# Fitting a minibinder to a DUF427 domain

How can a small protein grip a surface that mixes charged side chains, aromatic rings and exposed backbone? Charges and backbone groups need polar partners to replace the water they lose, while rings favor close, nonpolar company. The DUF427 domain-containing protein from Bauldia litoralis poses this problem for an 87-residue minibinder.

Target sequence: MKIKPVDHRVRILRDGVTIGNSTDAVRLFEVGTDFHEPVFYLPKTDVTPRVVASGRMTHCPLKGEAATLDLRDSSGRVIVTDIAWAYTAAHHFAAALTDRVGFLAGEVTVEEMAR

Starting binder: MTIRISVSLRITAKSKEEAKEIIKEFAKLLGVDYDDDDDDDYVVLEGYFDIGNQKVYVYAAMGKEYDDEDKKYNLFINIIFVFLPPN

Here is the predicted structure of the unmutated complex.
Amino acid sequence: MKIKPVDHRVRILRDGVTIGNSTDAVRLFEVGTDFHEPVFYLPKTDVTPRVVASGRMTHCPLKGEAATLDLRDSSGRVIVTDIAWAYTAAHHFAAALTDRVGFLAGEVTVEEMAR
Amino acid sequence: MTIRISVSLRITAKSKEEAKEIIKEFAKLLGVDYDDDDDDDYVVLEGYFDIGNQKVYVYAAMGKEYDDEDKKYNLFINIIFVFLPPN
């Protein structure tokens, strides 16, 4: 497992709406016999405040404890459950993911562009 | 829509050291930096280059698996070219 800075812009979209936009994203590379799509983690300050904690937690033995996050509309109604997650207590080899938000690939579109 | 082209390669190496030399040669051919963070089972190459006026980000992720039956390493290389439009 390797975590590398992304030196270009990454935008996260849901239904054509930008919910994250960062030039300080990192990319998580996980080894395996199958190719996995890149997983981007954006600083939480680069993610829309409409992505909020759901009150649920998950545990990854390798990465640590993560809060699951939902997307809300302007009225506060949850419109997408479990769209994202944020590590609240990352293990030492995943410490760079602390205070960052990862997104569920099937719920978002990722755009990459020059800075 | 971001255009990505991926290439997956499998190569056999006799040792961990031979596997690293293969990675170094790929980095030279691609014209990207060799980012050898450690000597573990996972190596990442990455860099930026231009094809004409098109900026491209390239990364290659390589894992290795020891085949105990054949006494050799199987090297898995995934190379991704990401075409970056101007911001």

All structures and binding outcomes here are computational estimates, and none has been measured. Each design is made from the best one so far, the incumbent, and compared with it. Replacements carry forward only when a design becomes the incumbent. Target residues are labelled as such; all others belong to the binder.

## The binder's tail and a neighboring strand

Q: What does P85L do in the binder's C-terminal loop?

A: It is predicted to improve binding, and this design becomes the incumbent. Proline rests against target M113 and makes a backbone hydrogen bond with target A114. Leucine keeps both, reaches target E111 and adds a backbone bond with target E112, although N87 leaves target R9. Unlike proline, leucine has a backbone NH to donate, which probably helps it pair with the target's strand.

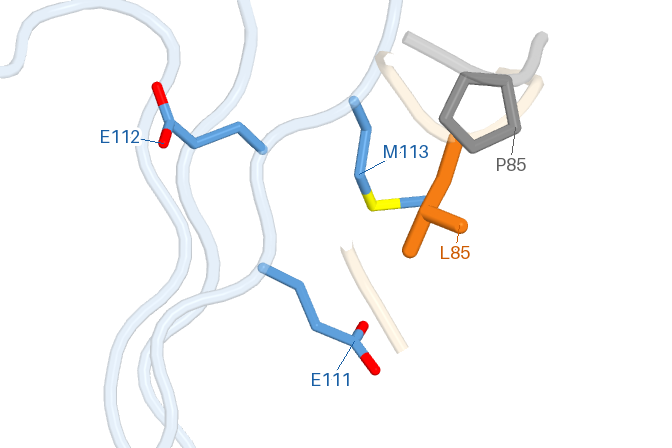
P85L beside target E111, E112 and M113, with the old side chain gray, the new one orange and target residues blue. Each close-up shows one of several predicted models, with close polar atoms joined by dashes; the text follows the consensus of the predictions, so the two can differ.

Q: What follows from Y57W in strand 3 together with L85F?

A: The design is predicted to bind far worse. Y57 lies against target H8, and L85 against target E111 and M113, but with the larger rings no reliable complex emerges. Crowding is plausible, though neither replacement can be singled out.

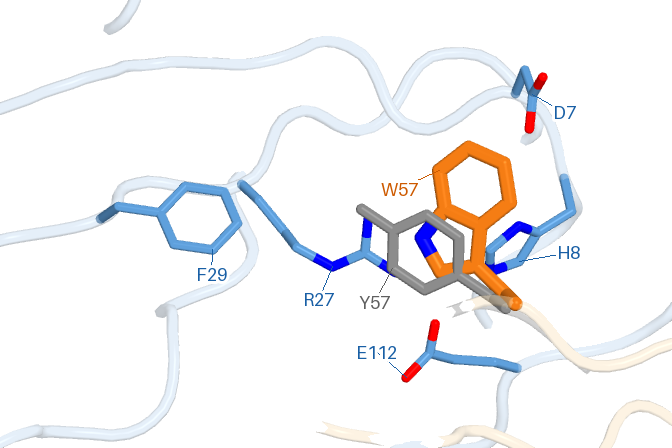
Y57W near target D7, H8, R27, F29 and E112.

Q: How does N87H, at the end of the chain, fare?

A: Predicted binding is essentially unchanged, so N87 stays. Asparagine only grazes target M113 and A114, whereas histidine leans on target R115, and D38 gains a salt bridge with target K2. These additions at the margins seem to count for little.

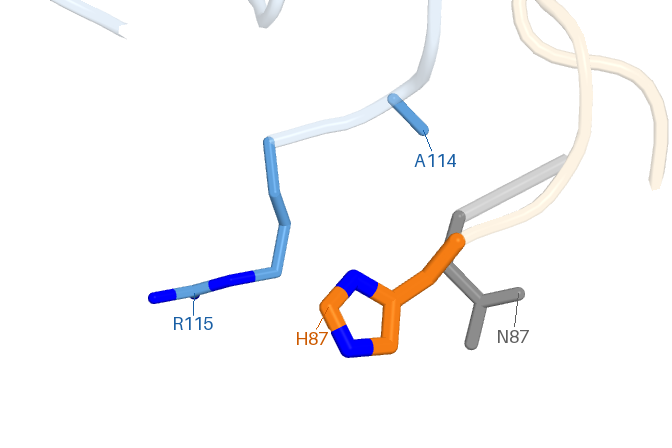
N87H beside target A114 and R115.

## The face of the sheet

Q: What is the effect of V44I and Y48L in strand 2, with V82T in strand 4?

A: Together they are predicted to impair binding. I44 keeps valine's contacts with target K2, K4 and F29, and T82 still meets target E112. Y48, however, lies against target D7 and H8 and hydrogen bonds to both, while leucine makes no lasting contact. Losing tyrosine's reach and hydroxyl is the likeliest cause, though it is not tested alone.

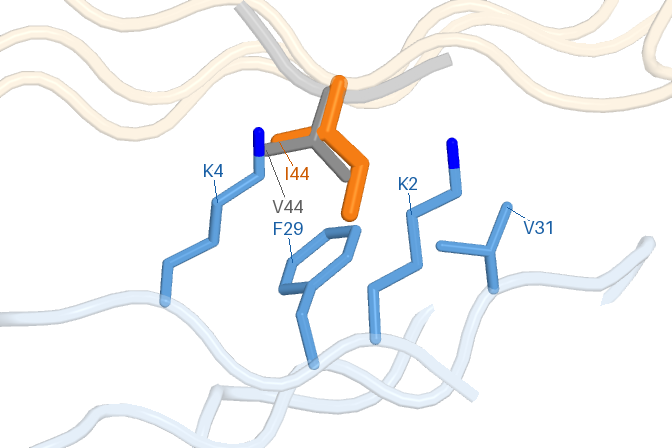
V44I among target K2, K4, F29 and V31.

Q: What happens with E46F in strand 2 and L84F in the tail?

A: Predicted binding falls sharply, and the binder cannot be placed with confidence. In the incumbent, E46 lies along target K4, and L84 nestles among target H8, E112, M113 and A114. One ring removes a negative charge beside a lysine and the other may overfill a snug site, so either could be responsible.

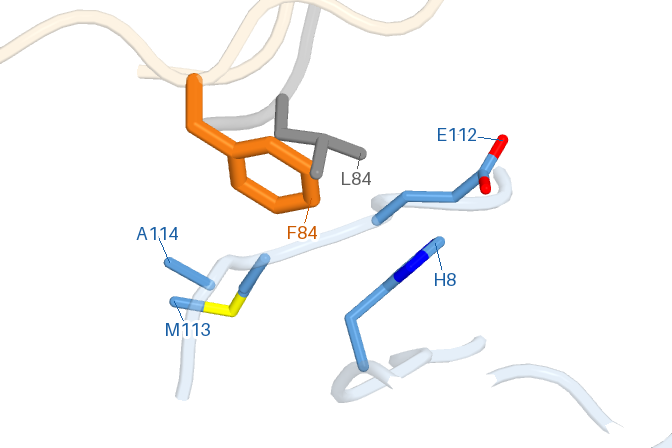
L84F among target H8, E112, M113 and A114.

Q: And V82Y by itself?

A: This replacement is predicted to impair binding severely. Valine sits against target E112, while tyrosine leaves no dependable model of the complex. Since threonine retains that contact, the space probably suits a compact side chain.

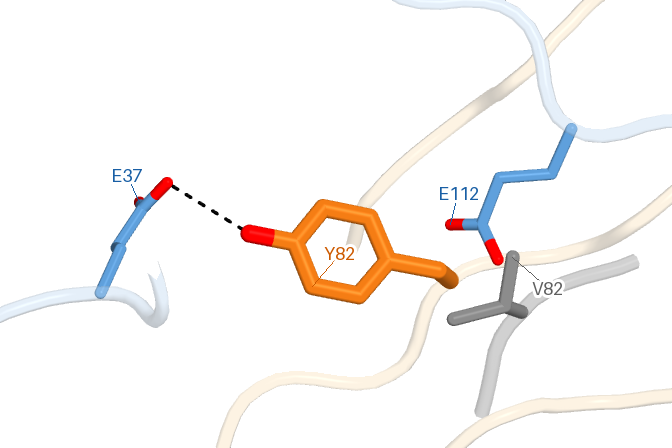
V82Y near target E37 and E112.

Q: What comes of pairing Y42F in strand 2 with K55E in strand 3?

A: The pair is predicted to bind far better and gives a new incumbent. Y42's side chain rests on target V31, while F42 spreads across target M1, K2, F29, E30 and V31, perhaps settling more easily without a hydroxyl. K55 lies against target A114; E55 instead meets target R115, forming a salt bridge and a hydrogen bond to its backbone. The charge reversal suits that arginine, but the credit cannot be divided.

Nearby, Y48 reaches target R115 while losing its bond to the backbone of target H8, and N87 bonds to the backbone of target A114.

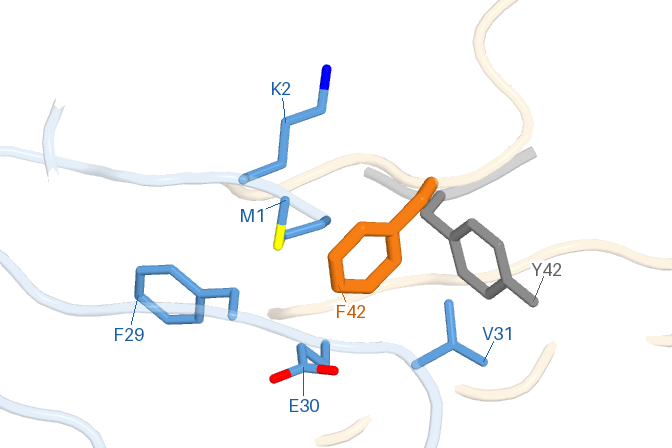
Y42F with target M1, K2, F29, E30 and V31.

Q: How does the sheet respond to V43D in strand 2, with A61E and G63L in strand 3?

A: This design is predicted to bind much worse, with no trustworthy placement on the target. V43 and G63 have no persistent target contacts, and A61 only brushes target F29, so lost contacts do not explain the result. Two added acids might disturb the binder's sheet.

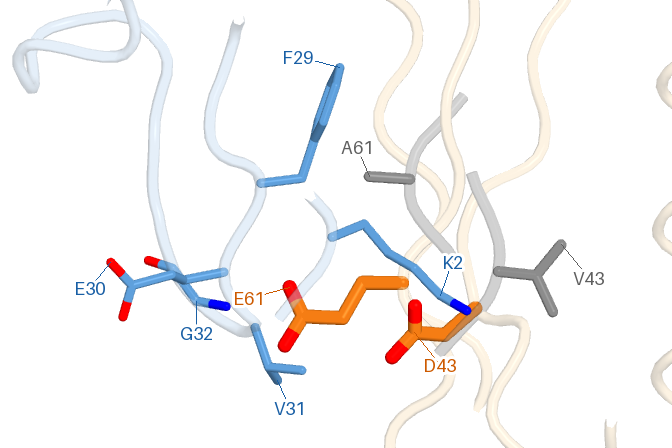
A61E and V43D overlaid on the incumbent's pose, near target K2, F29, E30, V31 and G32.

## The binder's N-terminal loop

Q: What does T2I do?

A: It is predicted to impair binding greatly. Threonine hydrogen bonds to the backbone of target E112, and with isoleucine the binding arrangement becomes uncertain. Both side chains are beta-branched, but isoleucine lacks a hydroxyl, suggesting that this small polar group matters.

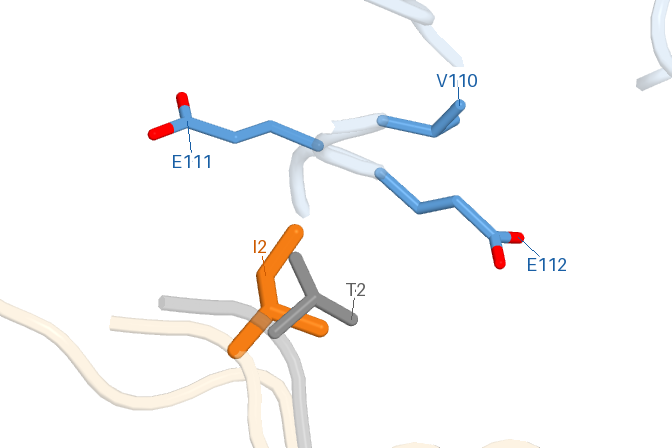
T2I beside target V110, E111 and E112.

Q: What about T2R combined with V44R in strand 2?

A: Predicted binding is again far worse, and no convincing complex forms in the model. Arginine is probably too long to reproduce threonine's bond to target E112. At position 44, it would also put a positive charge where valine meets target K2, K4 and F29. Their separate effects are unknown.

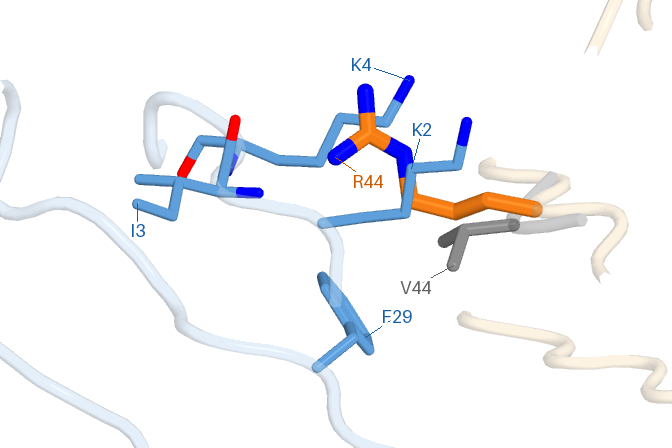
V44R overlaid on the incumbent's pose, near target K2, I3, K4 and F29.

Q: How do T2H, A61Y in strand 3 and N87E in the tail fare together?

A: The design is predicted to bind worse. H2 gives up the bond to target E112 and merely skims target T109. E87 loses asparagine's bond to target A114, only grazing target R9 and M113. R4 also loses its bond to target V110 and approaches the like charge of target R27. Y61 gains contact with target F35, and Y48 rebonds to the backbone of target H8, but these gains apparently do not compensate.

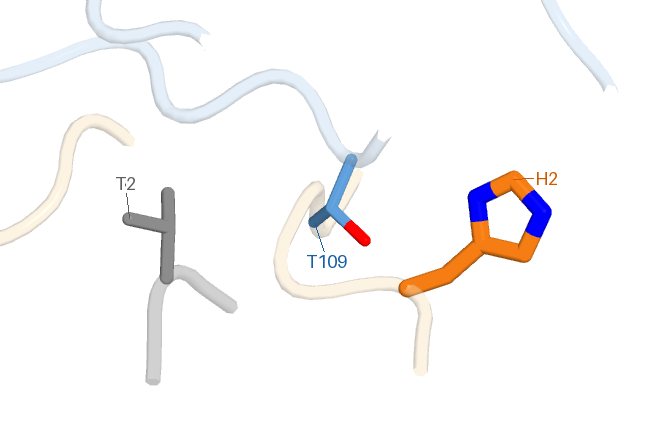
T2H near target T109, with the old binder overlaid on the new pose.

## Around the target's F35 and K4

Q: What results from M62F, G63L and E65K, all in strand 3?

A: They are predicted to improve binding, and the design becomes the incumbent. None of the old residues holds a steady target contact. Now L63 covers target V31 and F35, K65 hydrogen bonds to the backbone of target T33, and F62 brushes target F35, while F42 leaves target M1. Covering more nonpolar surface plausibly helps, although no replacement is isolated.

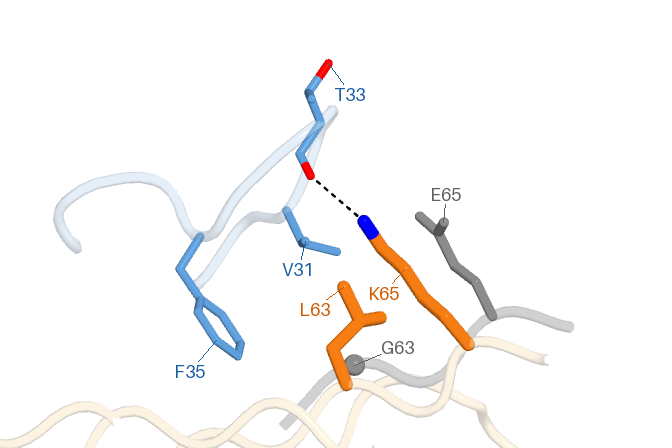
G63L and E65K beside target V31, T33 and F35.

Q: What do V43D and E46D do in strand 2?

A: They leave predicted binding about level and are not kept. D46 turns glutamate's contact with target K4 into a salt bridge, and D43 just reaches target K2. A backbone bond from F42 to target K2 gives way to one from V44 to target K4, while D38 pairs with target K2 and F42 regains target M1. The rearrangement seems to bring no net gain.

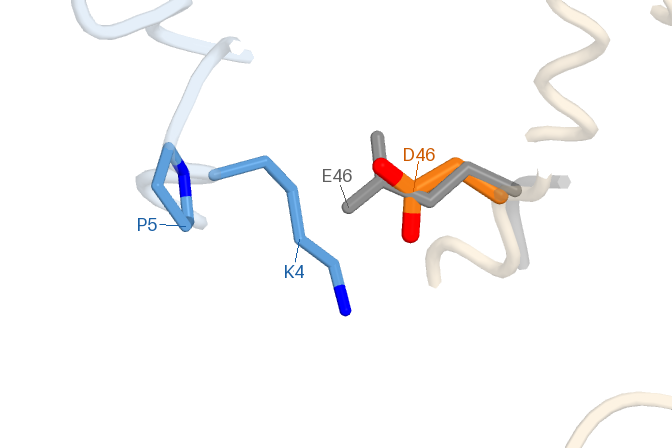
E46D near target K4 and P5.

Q: What does A61E do alone in strand 3?

A: It makes little predicted difference, so alanine stays. A61 now touches target F35, and glutamate reaches target F29 as well. R4 trades its bond to target V110 for a salt bridge with target E37. V43D, A61E and G63L have now each been accommodated, so their earlier poor showing may reflect the combination or the different background.

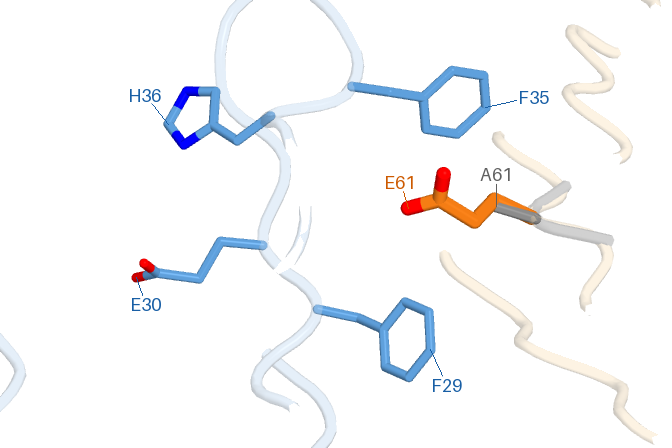
A61E among target F29, E30, F35 and H36.

## The N-terminus and the central strands

Q: What is the outcome of T2K with E46Y in strand 2?

A: The pair is predicted to bind far worse, and its position on the target is unresolved. It removes both the threonine that bonds to target E112 and the acid beside target K4. This fits earlier designs that alter T2 or put a ring at 46, but does not separate the effects.

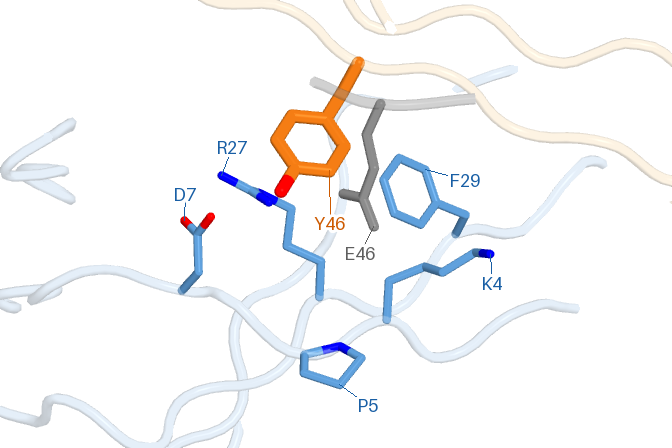
E46Y near target K4, P5, D7, R27 and F29.

Q: How about M1N, at the start of the binder?

A: Predicted binding hardly moves, and methionine is retained. It grazes target E111, while asparagine grazes target T109. Neither seems engaged enough to matter.

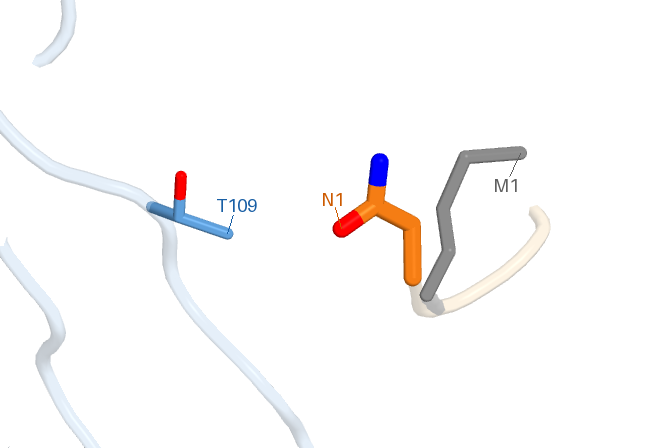
M1N near target T109.

Q: What happens when strand 3 receives E55D and L63F?

A: These replacements are predicted to impair binding. D55 touches target A114 but loses glutamate's salt bridge and hydrogen bond to target R115, probably because it is shorter. F63 keeps target V31 but exchanges target F35 for target G32. K65 also loses its bond to target T33, while F42 regains target M1. Either replacement could account for the decline.

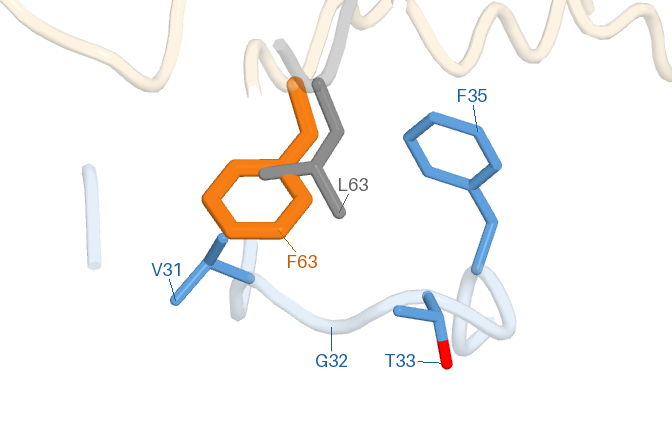
L63F with target V31, G32, T33 and F35.

Q: What does Y57R do in the same strand?

A: It is predicted to bind far worse. Tyrosine lies against target H8 and R27 and hydrogen bonds to the latter; arginine replaces these contacts with a salt bridge to target D7. Y48 loses its bond to the backbone of target D7, E55 its packing against target R115, and Y59 its contact with target P38. New contacts from I80 to target F35 and from N87 to target R115 apparently cannot offset this disruption.

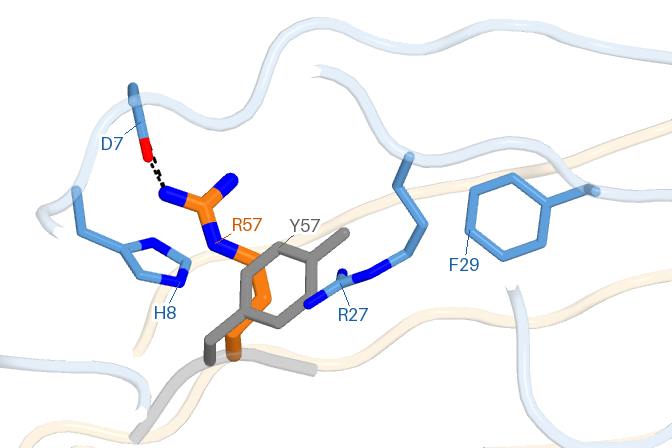
Y57R among target D7, H8, R27 and F29.

## What this target wants from a binder

The best design carries Y42F, K55E, M62F, G63L, E65K and P85L. It is predicted to bind far better than the start, and its interface is modelled with confidence.

Best binder: MTIRISVSLRITAKSKEEAKEIIKEFAKLLGVDYDDDDDDDFVVLEGYFDIGNQEVYVYAAFLKKYDDEDKKYNLFINIIFVFLLPN

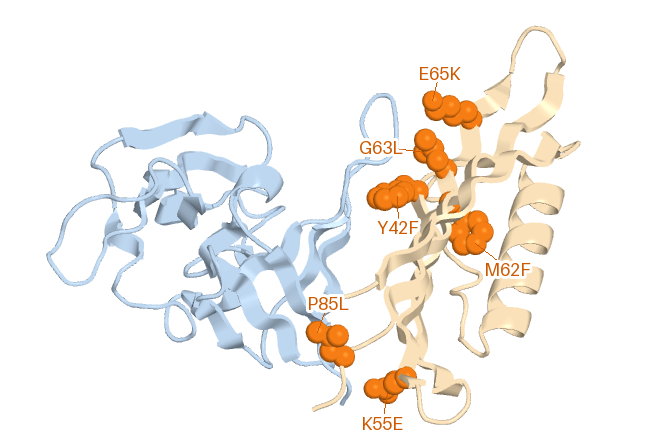
The whole final complex, with the target pale blue, the binder pale orange and side chains that differ from the start as orange spheres.

The predictions favor well-sized nonpolar side chains over the target's F29, V31 and F35, supplied by F42, V44 and L63, with Y59 alongside. Along the target's C-terminal stretch, they favor compact V82 and leucines at 84 and 85, the latter pairing backbone to backbone.

The favored polar groups have the right reach: T2 for the backbone of target E112, glutamate at 55 for target R115, and tyrosines at 48 and 57 around target D7, H8 and R27. R4 and K65 add hydrogen bonds to the target's backbone, and either acid suits position 46 beside target K4. Many of these preferences rest on grouped replacements, while positions 1 and 87 appear more forgiving.

The clearest things to avoid, according to the predictions, are isoleucine at 2, arginine at 57, tyrosine at 82 and a return to proline at 85. With less certainty, they also discourage other replacements of T2, arginine at 44, a shorter acid at 55, and new or larger rings at 46, 57, 63, 84 and 85.